# Replacements in a minibinder against 2-iminobutanoate/2-iminopropanoate deaminase

The starting design was an 81-residue minibinder that set a strand and two helices against its target, a metazoan 2-iminobutanoate/2-iminopropanoate deaminase. All structures and binding outcomes here were predicted by a model, and none was measured in an assay.

Target sequence: MSSLIRRVISTAKAPGAIGPYSQAVLVDRTIYISGQIGMDPSSGQLVSGGVAEEAKQALKNMGEILKAAGCDFTNVVKTTVLLADINDFNTVNEIYKQYFKSNFPARAAYQVAALPKGSRIEIEAVAIQGPLTTASL

Starting design: GDPLDDRVKAVFRFGGLTVILSLRQARNFFRVTQRDRREARRALAADPGNENARDSVRFYTAMLAALRPLIAQLERQKALQ

The predicted pose of the binder on its target:
């Protein structure tokens, strides 16, 4: 019986995993990306400027992880957006659309009780490595 | 304000968002969404070819329409307290 290859994806250009998790895990062609918050990987601190700046940094961190896996945002097929406050949803959504421009991933969004380091936004993703062809309707 | 505004709650589902909102939260989110739609309308008026602004106006209009019955539901729940 053959087994699938499990590969840890890691980059110094995104916040390092501190705890029992990986930045991302690749199995077959599927990349499972850990939740990203607005932490600057060089300083280890949340970026200032509010939820819009945190959302940009969280997505920048995701972009670096995707790049380390040979992918970009067009490879993302699923996202989960976690909000500290529903009132940030519209602002986060406007930033999100700057990274996911067409063929939008399937998405769930939730307000949660709290996020790490008091962050306003966390976003996780599932991506598919390699070329994707979009079917017409 | 009225503490009942924090106690009556309902689930809001829209565009992949699932959230439990109190009456106070729903009213505030309605206000925020109205403001954001006004900003998108201004951007669209300044540049009618701005597809992002056009999509935002459409999206916020639909969200406000979804929030109205939720707020009405929460107001009815409060009245039954």
């Amino acid at each position: 019986m053959s087994s699938l290859i499990r590969r840890v994806i890691s980059t110094a250009k995104a916040p390092g995993a501190i705890g029992p998790y990986s930045q991302a895990v690749l199995v077959d062609r599927t990349i499972y990306i850990s939740g990203q918050i607005g932490m600057d990987p060089s300083s280890g601190q949340l970026v200032s400027g509010g939820v819009a700046e945190e959302a940009k940094q969280a997505l920048k961190n995701m972009g670096e992880i995707l790049k380390a896996a040979g992918c970009d945002f067009t490879n993302v097929v699923k996202t989960t957006v976690l909000l500290a406050d529903i009132n940030d949803f519209n602002t986060v959504n406007e930033i999100y659309k700057q990274y996911f421009k067409s063929n939008f991933p399937a998405r769930a969004a939730y307000q949660v009780a709290a996020l790490p380091k008091g962050s306003r936004i966390e976003i996780e993703a599932v991506a598919i490595q390699g070329p994707l062809t979009t079917a017409s309707l | 304000g009225d503490p009942l505004d924090d106690r009556v709650k309902a689930v809001f589902r829209f565009g992949g968002l699932t959230v439990i909102l109190s009456l106070r939260q729903a009213r505030n989110f309605f206000r925020v969404t109205q403001r954001d739609r006004r900003e998108a309308r201004r951007a669209l008026a300044a540049d009618p070819g701005n597809e992002n602004a056009r999509d935002s106006v459409r999206f916020y209009t639909a969200m406000l329409a979804a929030l109205r019955p939720l707020i009405a539901q929460l107001e009815r729940q409060k009245a039954l307290q």

The binder's G16 and T18 formed backbone hydrogen bonds with target A109, pairing with the edge of a target strand. Binder L17, V19, L21, F29, F59 and M63 covered a hydrophobic patch around target I86 and F89. Alongside it, binder N28, T33, D36, N52, S56 and Y60 hydrogen-bonded to a polar stretch formed by target N87, N90, E94 and K97.

Each round made replacements in the binder's parent sequence, meaning the best design up to that point.

## Round 1: Y60Q

Y60, in the binder's third helix, had packed against target N90 and hydrogen-bonded to E94. With Y60Q, the design ranked far better and became the parent sequence.

Glutamine kept only the N90 packing. Binder D36 gained packing on that residue, while F29 lost it and L21 left target I86. These contacts did not explain the gain, though a slimmer, flexible side chain may have suited this polar surface.

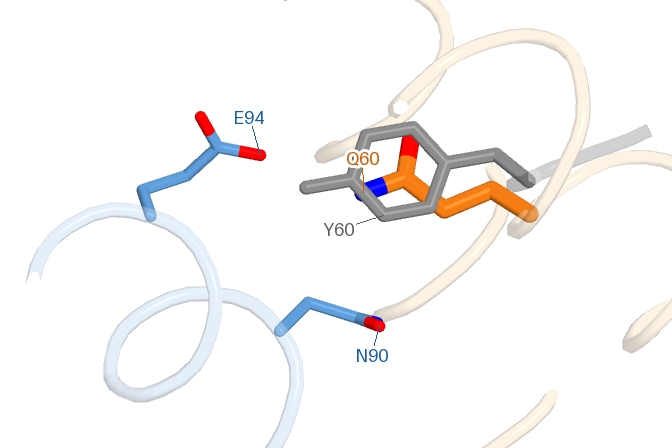
Y60Q beside target N90 and E94, with the old side chain gray, the new one orange and target residues blue. Throughout, dashed lines are the polar contacts of just the one model drawn; some don't hold up in repeat predictions, and the text doesn't count them.

## Round 2: I20T and Q60Y

Binder strand residue I20 had no lasting target contact, and Q60 lay against target N90. The two replacements together were predicted to be harmful and were dropped.

T20 stayed clear of the target, while Y60 regained its bond to target E94. Consistent with round 1, tyrosine was the likelier cause, despite that hydrogen bond.

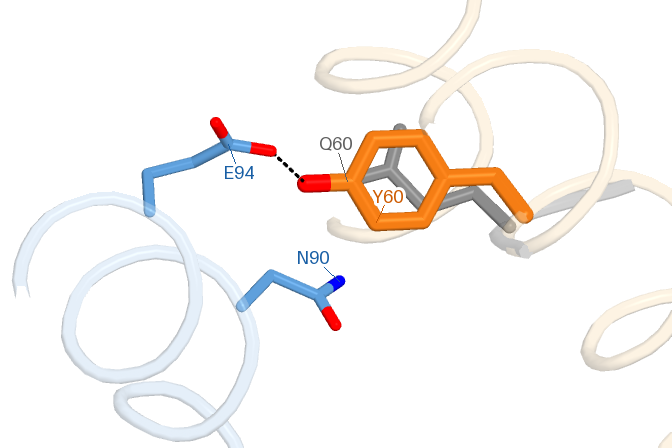
Q60Y with target N90 and E94.

## Round 3: M63L and P69A

In the third helix, M63 had rested on target F89, and P69 made no steady contact. This variant was expected to be a stronger binder, and both replacements were kept.

L63 only grazed target F89 and N90, and A69 remained off the interface. Removing a proline may have steadied the helix, but neither replacement was tested alone.

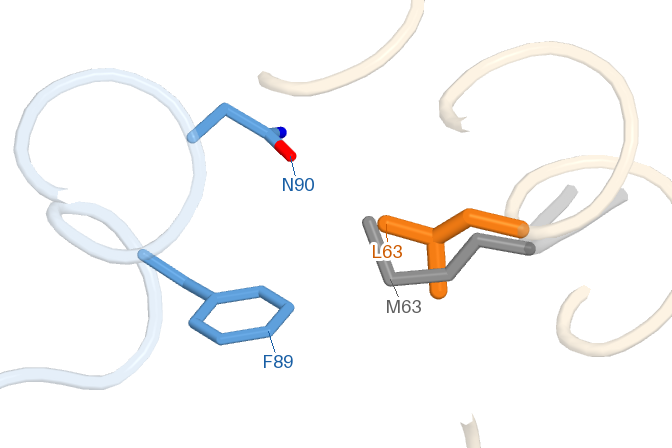
M63L near target F89 and N90.

## Round 4: D55S

D55, on the third helix, had just brushed target K97. Its replacement was predicted to be harmless, with no clear benefit, so the parent sequence stood.

Serine hydrogen-bonded to target K97, perhaps only making up for the lost attraction between opposite charges.

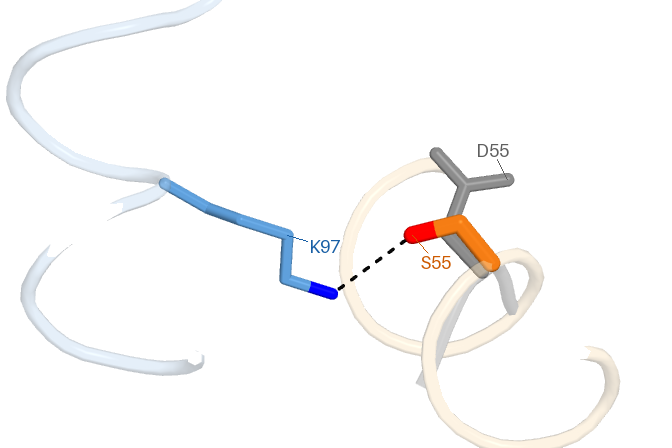
D55S beside target K97.

## Round 5: F29L

From the second helix, F29 had packed against target I86 and F89. F29L ranked far worse and was discarded.

The complex could no longer be placed reliably. Leucine is hydrophobic too, so the patch probably needed the size and flat face of the phenylalanine ring.

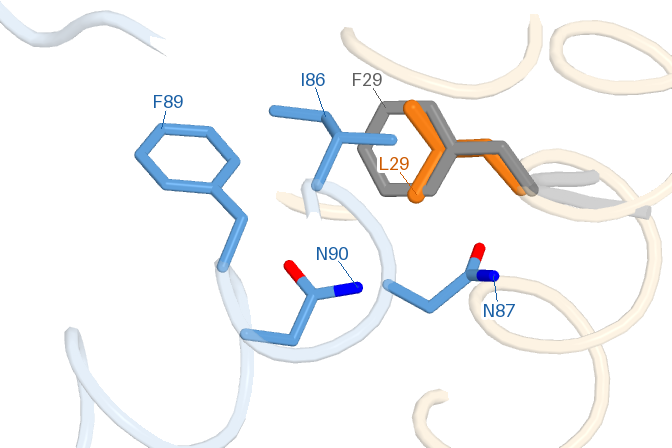
F29L with target I86, N87, F89 and N90.

## Round 6: G16Y, V19I, D55F and F59L

Loop residue G16 had bonded to the backbone of target A109, and strand residue V19 touched target I86 and Q111. Binder D55 grazed target K97, while F59 packed on F89. The set was predicted to be very harmful and was not kept.

Y16 retained the backbone bond, packed on target F89, R107 and A109, and hydrogen-bonded to N93. I19 kept valine's partners, F55 lay against target K97, and binder L63 settled on target F89. However, L59 left that ring, binder T18 lost its packing on target Y110, and binder D36 lost its bond to target N90. These losses may have outweighed the additions.

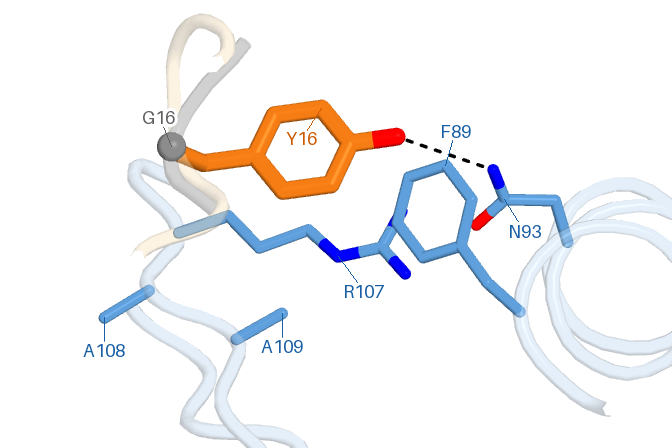
G16Y among target F89, N93, R107, A108 and A109.

## Round 7: L63R

L63 had sat at the fringe of target F89 and N90. With arginine there, the design was expected to be a much weaker binder and was set aside.

No dependable binding pose emerged. A long, charged side chain probably fitted badly beside the hydrophobic patch, where methionine and leucine had both been accommodated.

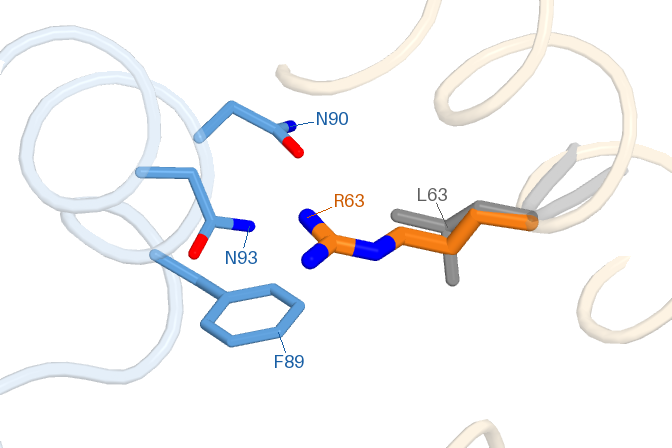
L63R overlaid on the parent's pose, with target F89, N90 and N93.

## Round 8: N52E

N52, in the third helix, had hydrogen-bonded to target E94 and K97. N52E ranked worse, leaving the parent sequence unchanged.

Glutamate lost those bonds and only skimmed target K97 and K101. Its side chain cannot ordinarily donate a hydrogen bond, and target E94 may have repelled its charge.

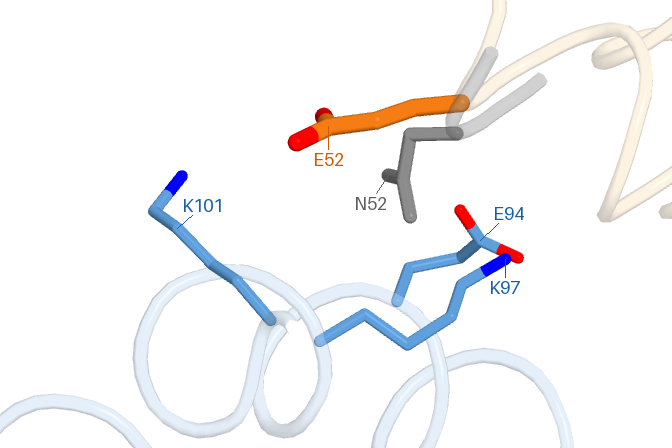
N52E near target E94, K97 and K101.

## Round 9: G16M, L17F, V32S and D36Q

Binder G16 had paired with target A109, and L17 packed on target I86, F89 and A109. In the second helix, V32 touched target N87, and D36 packed on and bonded to target N90. Replacing all four was predicted to be very harmful, and none was retained.

The pose became uncertain. Larger residues at 16 and 17 may have crowded the strand pairing, but their effects were not isolated.

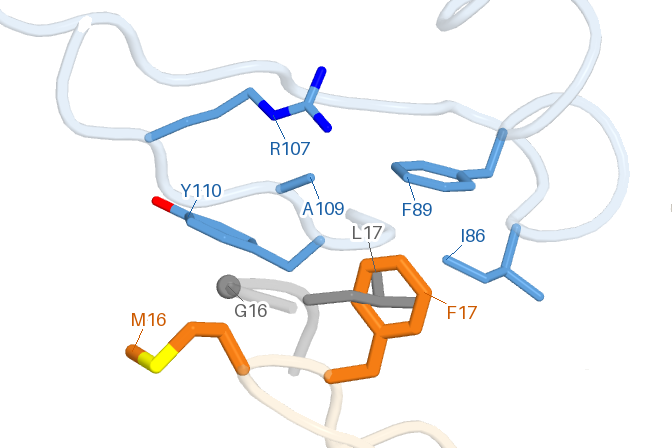
L17F and G16M with target I86, F89, R107, A109 and Y110.

## Round 10: I20R, D36S, N52H and D55S

Binder I20 had no steady partner, and D36 bonded to target N90. Binder N52 bonded to target E94 and K97, while D55 grazed K97. The combination ranked better and became the parent sequence.

H52 kept the E94 bond and a backbone bond to K97, and its ring packed on both target residues. S55 bonded to target K97, S36 packed on target N90 without a hydrogen bond, and R20 made no lasting contact. Binder L63 now rested on target F89. Histidine's mix of packing and bonding was a plausible contributor, although the credit belonged to the set.

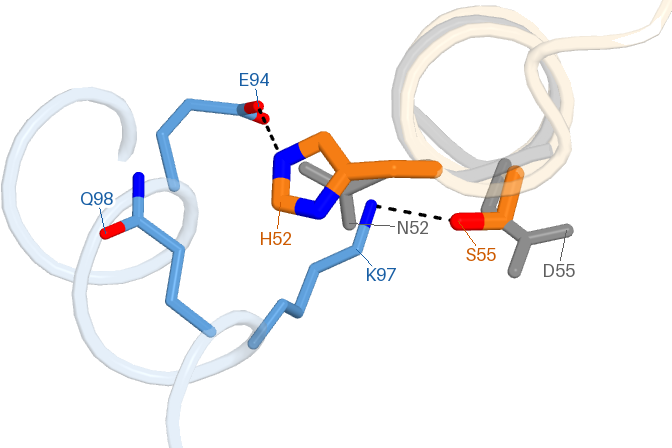
N52H and D55S with target E94, K97 and Q98.

## Round 11: L17R, N28Q, S55N and L63H

Binder L17 and L63 had both packed on target F89, with L17 also reaching I86 and A109. Binder N28 and S55 bonded to target N87 and K97, respectively. The variant was expected to be a far weaker binder and was dropped.

Its position on the target was unresolved. Putting charged or polar groups in place of both leucines probably disrupted the hydrophobic patch.

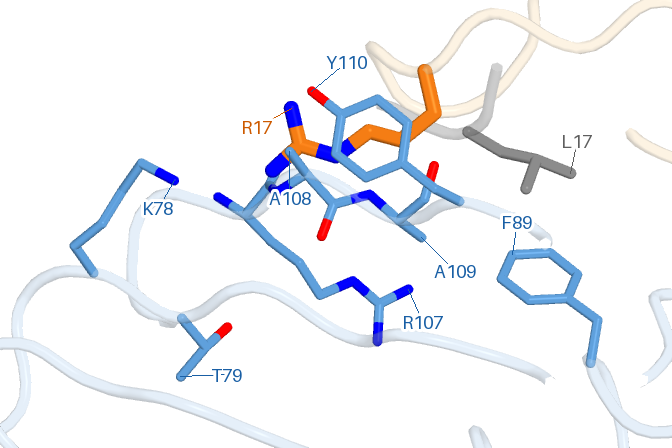
L17R overlaid on the parent's pose, with target K78, T79, F89 and R107 through Y110.

## Round 12: L21F, F29Y, F59N and Q60K

Binder F29 and F59 had packed on target F89, and F29 on I86 too. Binder L21 lightly touched target I86, and Q60 skimmed target N90 and E94. These replacements ranked far worse, so the parent sequence stayed.

No trustworthy pose was found. Polar groups at 29 and 59 may have been costly to bury, though any of the four could have contributed.

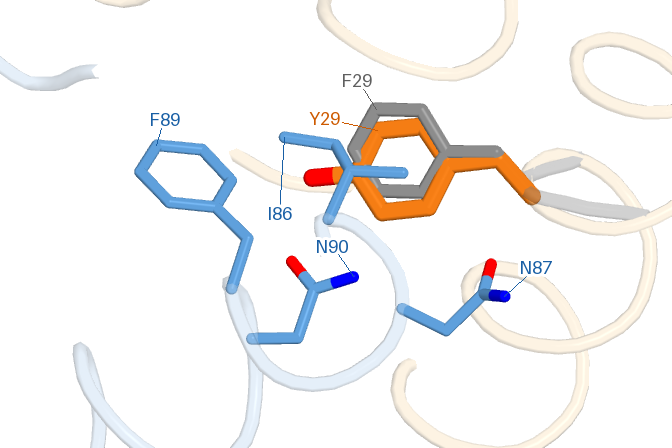
F29Y overlaid on the parent's pose, with target I86, N87, F89 and N90.

## Round 13: L21R and L63I

Strand residue L21 had grazed target I86, and helix residue L63 packed on target F89. The pair was predicted to be very harmful and was discarded.

The model could not settle on a binding arrangement. Arginine brought charge near the hydrophobic patch, and isoleucine branches closer to the helix backbone than leucine. Either might have disturbed the fit.

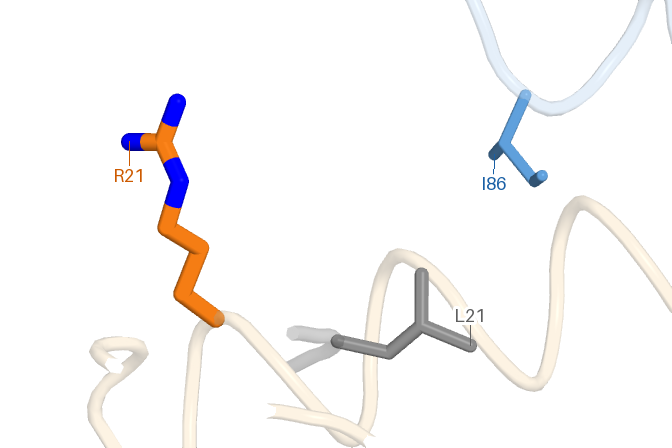
L21R overlaid on the parent's pose, with target I86.

## Round 14: V32T, H52S, S55D and Q60Y

Binder V32 had touched target N87, while H52 packed on and bonded to target E94 and K97. Binder S55 bonded to target K97, and Q60 brushed target N90 and E94. The result ranked far worse and was not carried forward.

T32 kept its contact, but S52 held only target K97, which D55 merely grazed. Y60 packed on and bonded to target N90 and E94, while binder L63 lost its packing on target F89. Giving up histidine and restoring tyrosine were both plausible costs.

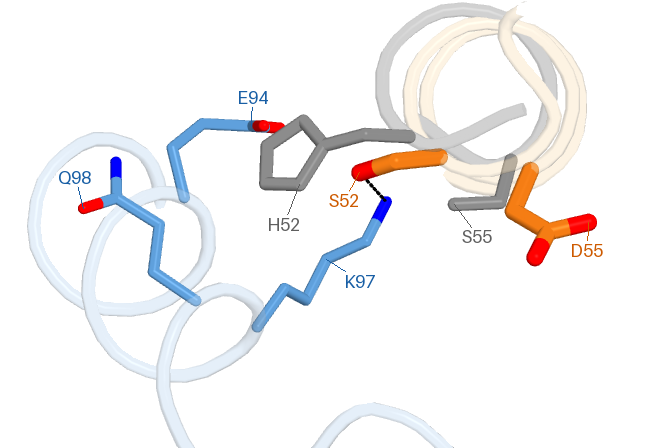
H52S and S55D near target E94, K97 and Q98.

## Round 15: A79V

A79, near the end of the third helix, had no steady target contact. A79V ranked about level with the parent sequence and was not adopted.

Valine also stayed away from the target, which likely explained the indifference.

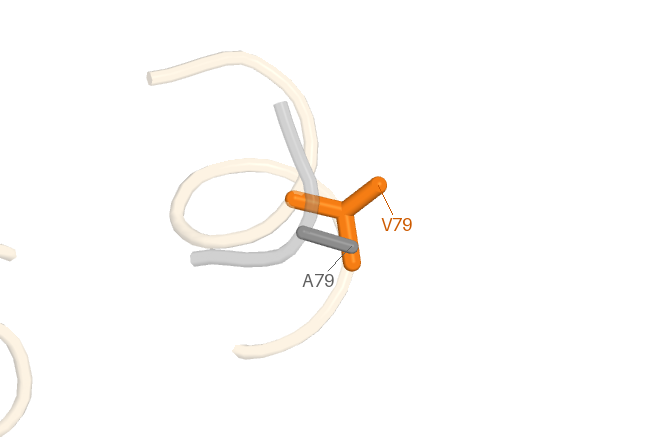
A79V, with no target residue close enough to draw.

## Round 16: L17A, T33N, Q60M and L63I

Binder L17 had packed on target I86, F89 and A109, and L63 on F89. Binder T33 bonded to target N90, while Q60 lightly touched target N90 and E94. This design was expected to be a much weaker binder and was set aside.

Its pose was unreliable. Alanine probably left a gap at 17, though L63I had also accompanied the drop in round 13.

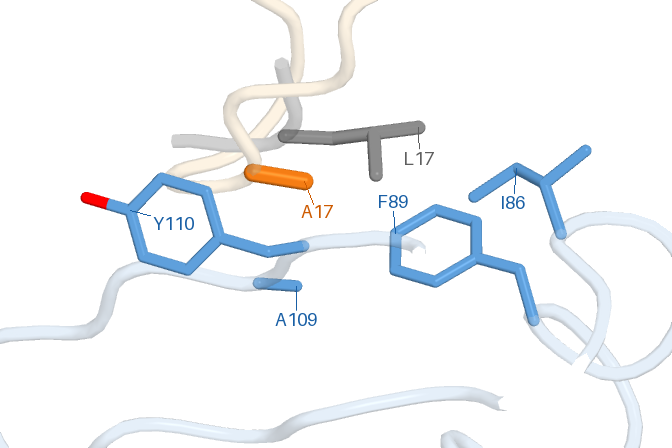
L17A with target I86, F89, A109 and Y110.

## Round 17: N28T, S56A, F59L and Q60N

Binder N28 had bonded to target N87, and S56 to target E94 and K97. Binder F59 packed on target F89, and Q60 skimmed target N90 and E94. The replacements were predicted to be very harmful and were dropped.

T28 and A56 lost their hydrogen bonds, N60 only brushed target N90, and L59 left target F89 to graze N93. Binder H52 also lost its packing and its bond to target E94. Hydrophobic and polar contacts had thinned together, which likely accounted for the decline.

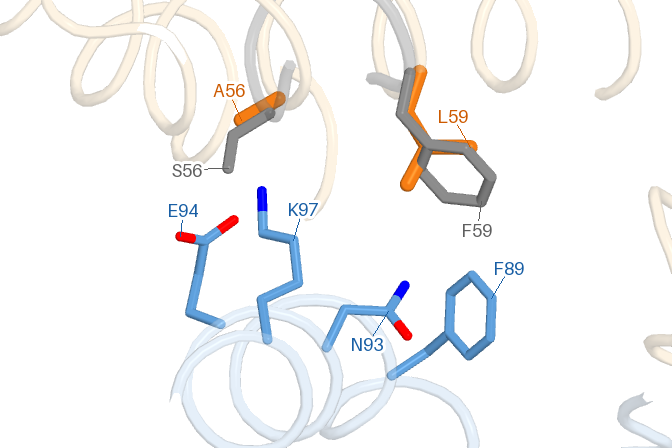
S56A and F59L with target F89, N93, E94 and K97.

## The final design and what the target wants

The best design came from round 10 and ranked far better than the start, with a confidently predicted interface. It carried I20R, D36S, N52H, D55S, Y60Q, M63L and P69A.

Final design: GDPLDDRVKAVFRFGGLTVRLSLRQARNFFRVTQRSRREARRALAADPGNEHARSSVRFQTALLAALRALIAQLERQKALQ

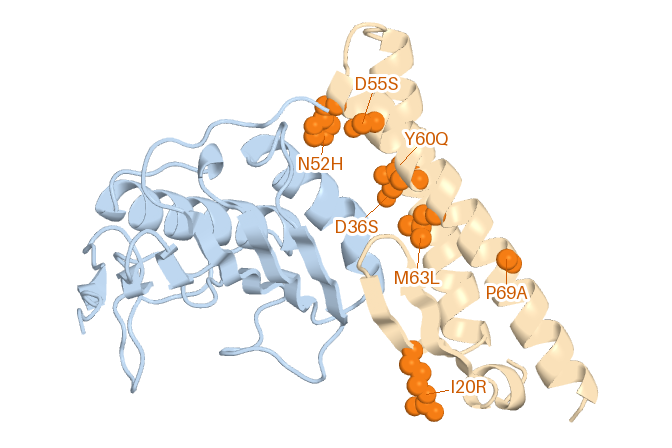
The final complex, with the target pale blue, the binder pale orange and side chains that differ from the start as orange spheres.

The predictions favored hydrophobic cover for target I86 and F89, supplied by binder L17, V19, F29, F59 and L63. The clearest requirements were phenylalanine over leucine at 29 and no arginine at 63. Every variant that changed L17 or F59 also ranked far worse, although each carried other replacements. Beside this patch, the best design kept binder G16 and T18 paired with the backbone of target A109.

Along the polar stretch, the predictions favored neutral hydrogen-bonding side chains: binder N28 for target N87, T33 for target N90, and H52, S55 and S56 for target E94 and K97. Small S36 packed on target N90, and glutamine was strongly preferred to tyrosine at binder position 60. They argued against glutamate at 52, charge or smaller side chains in the hydrophobic patch, and assuming that an extra hydrogen bond makes a better design.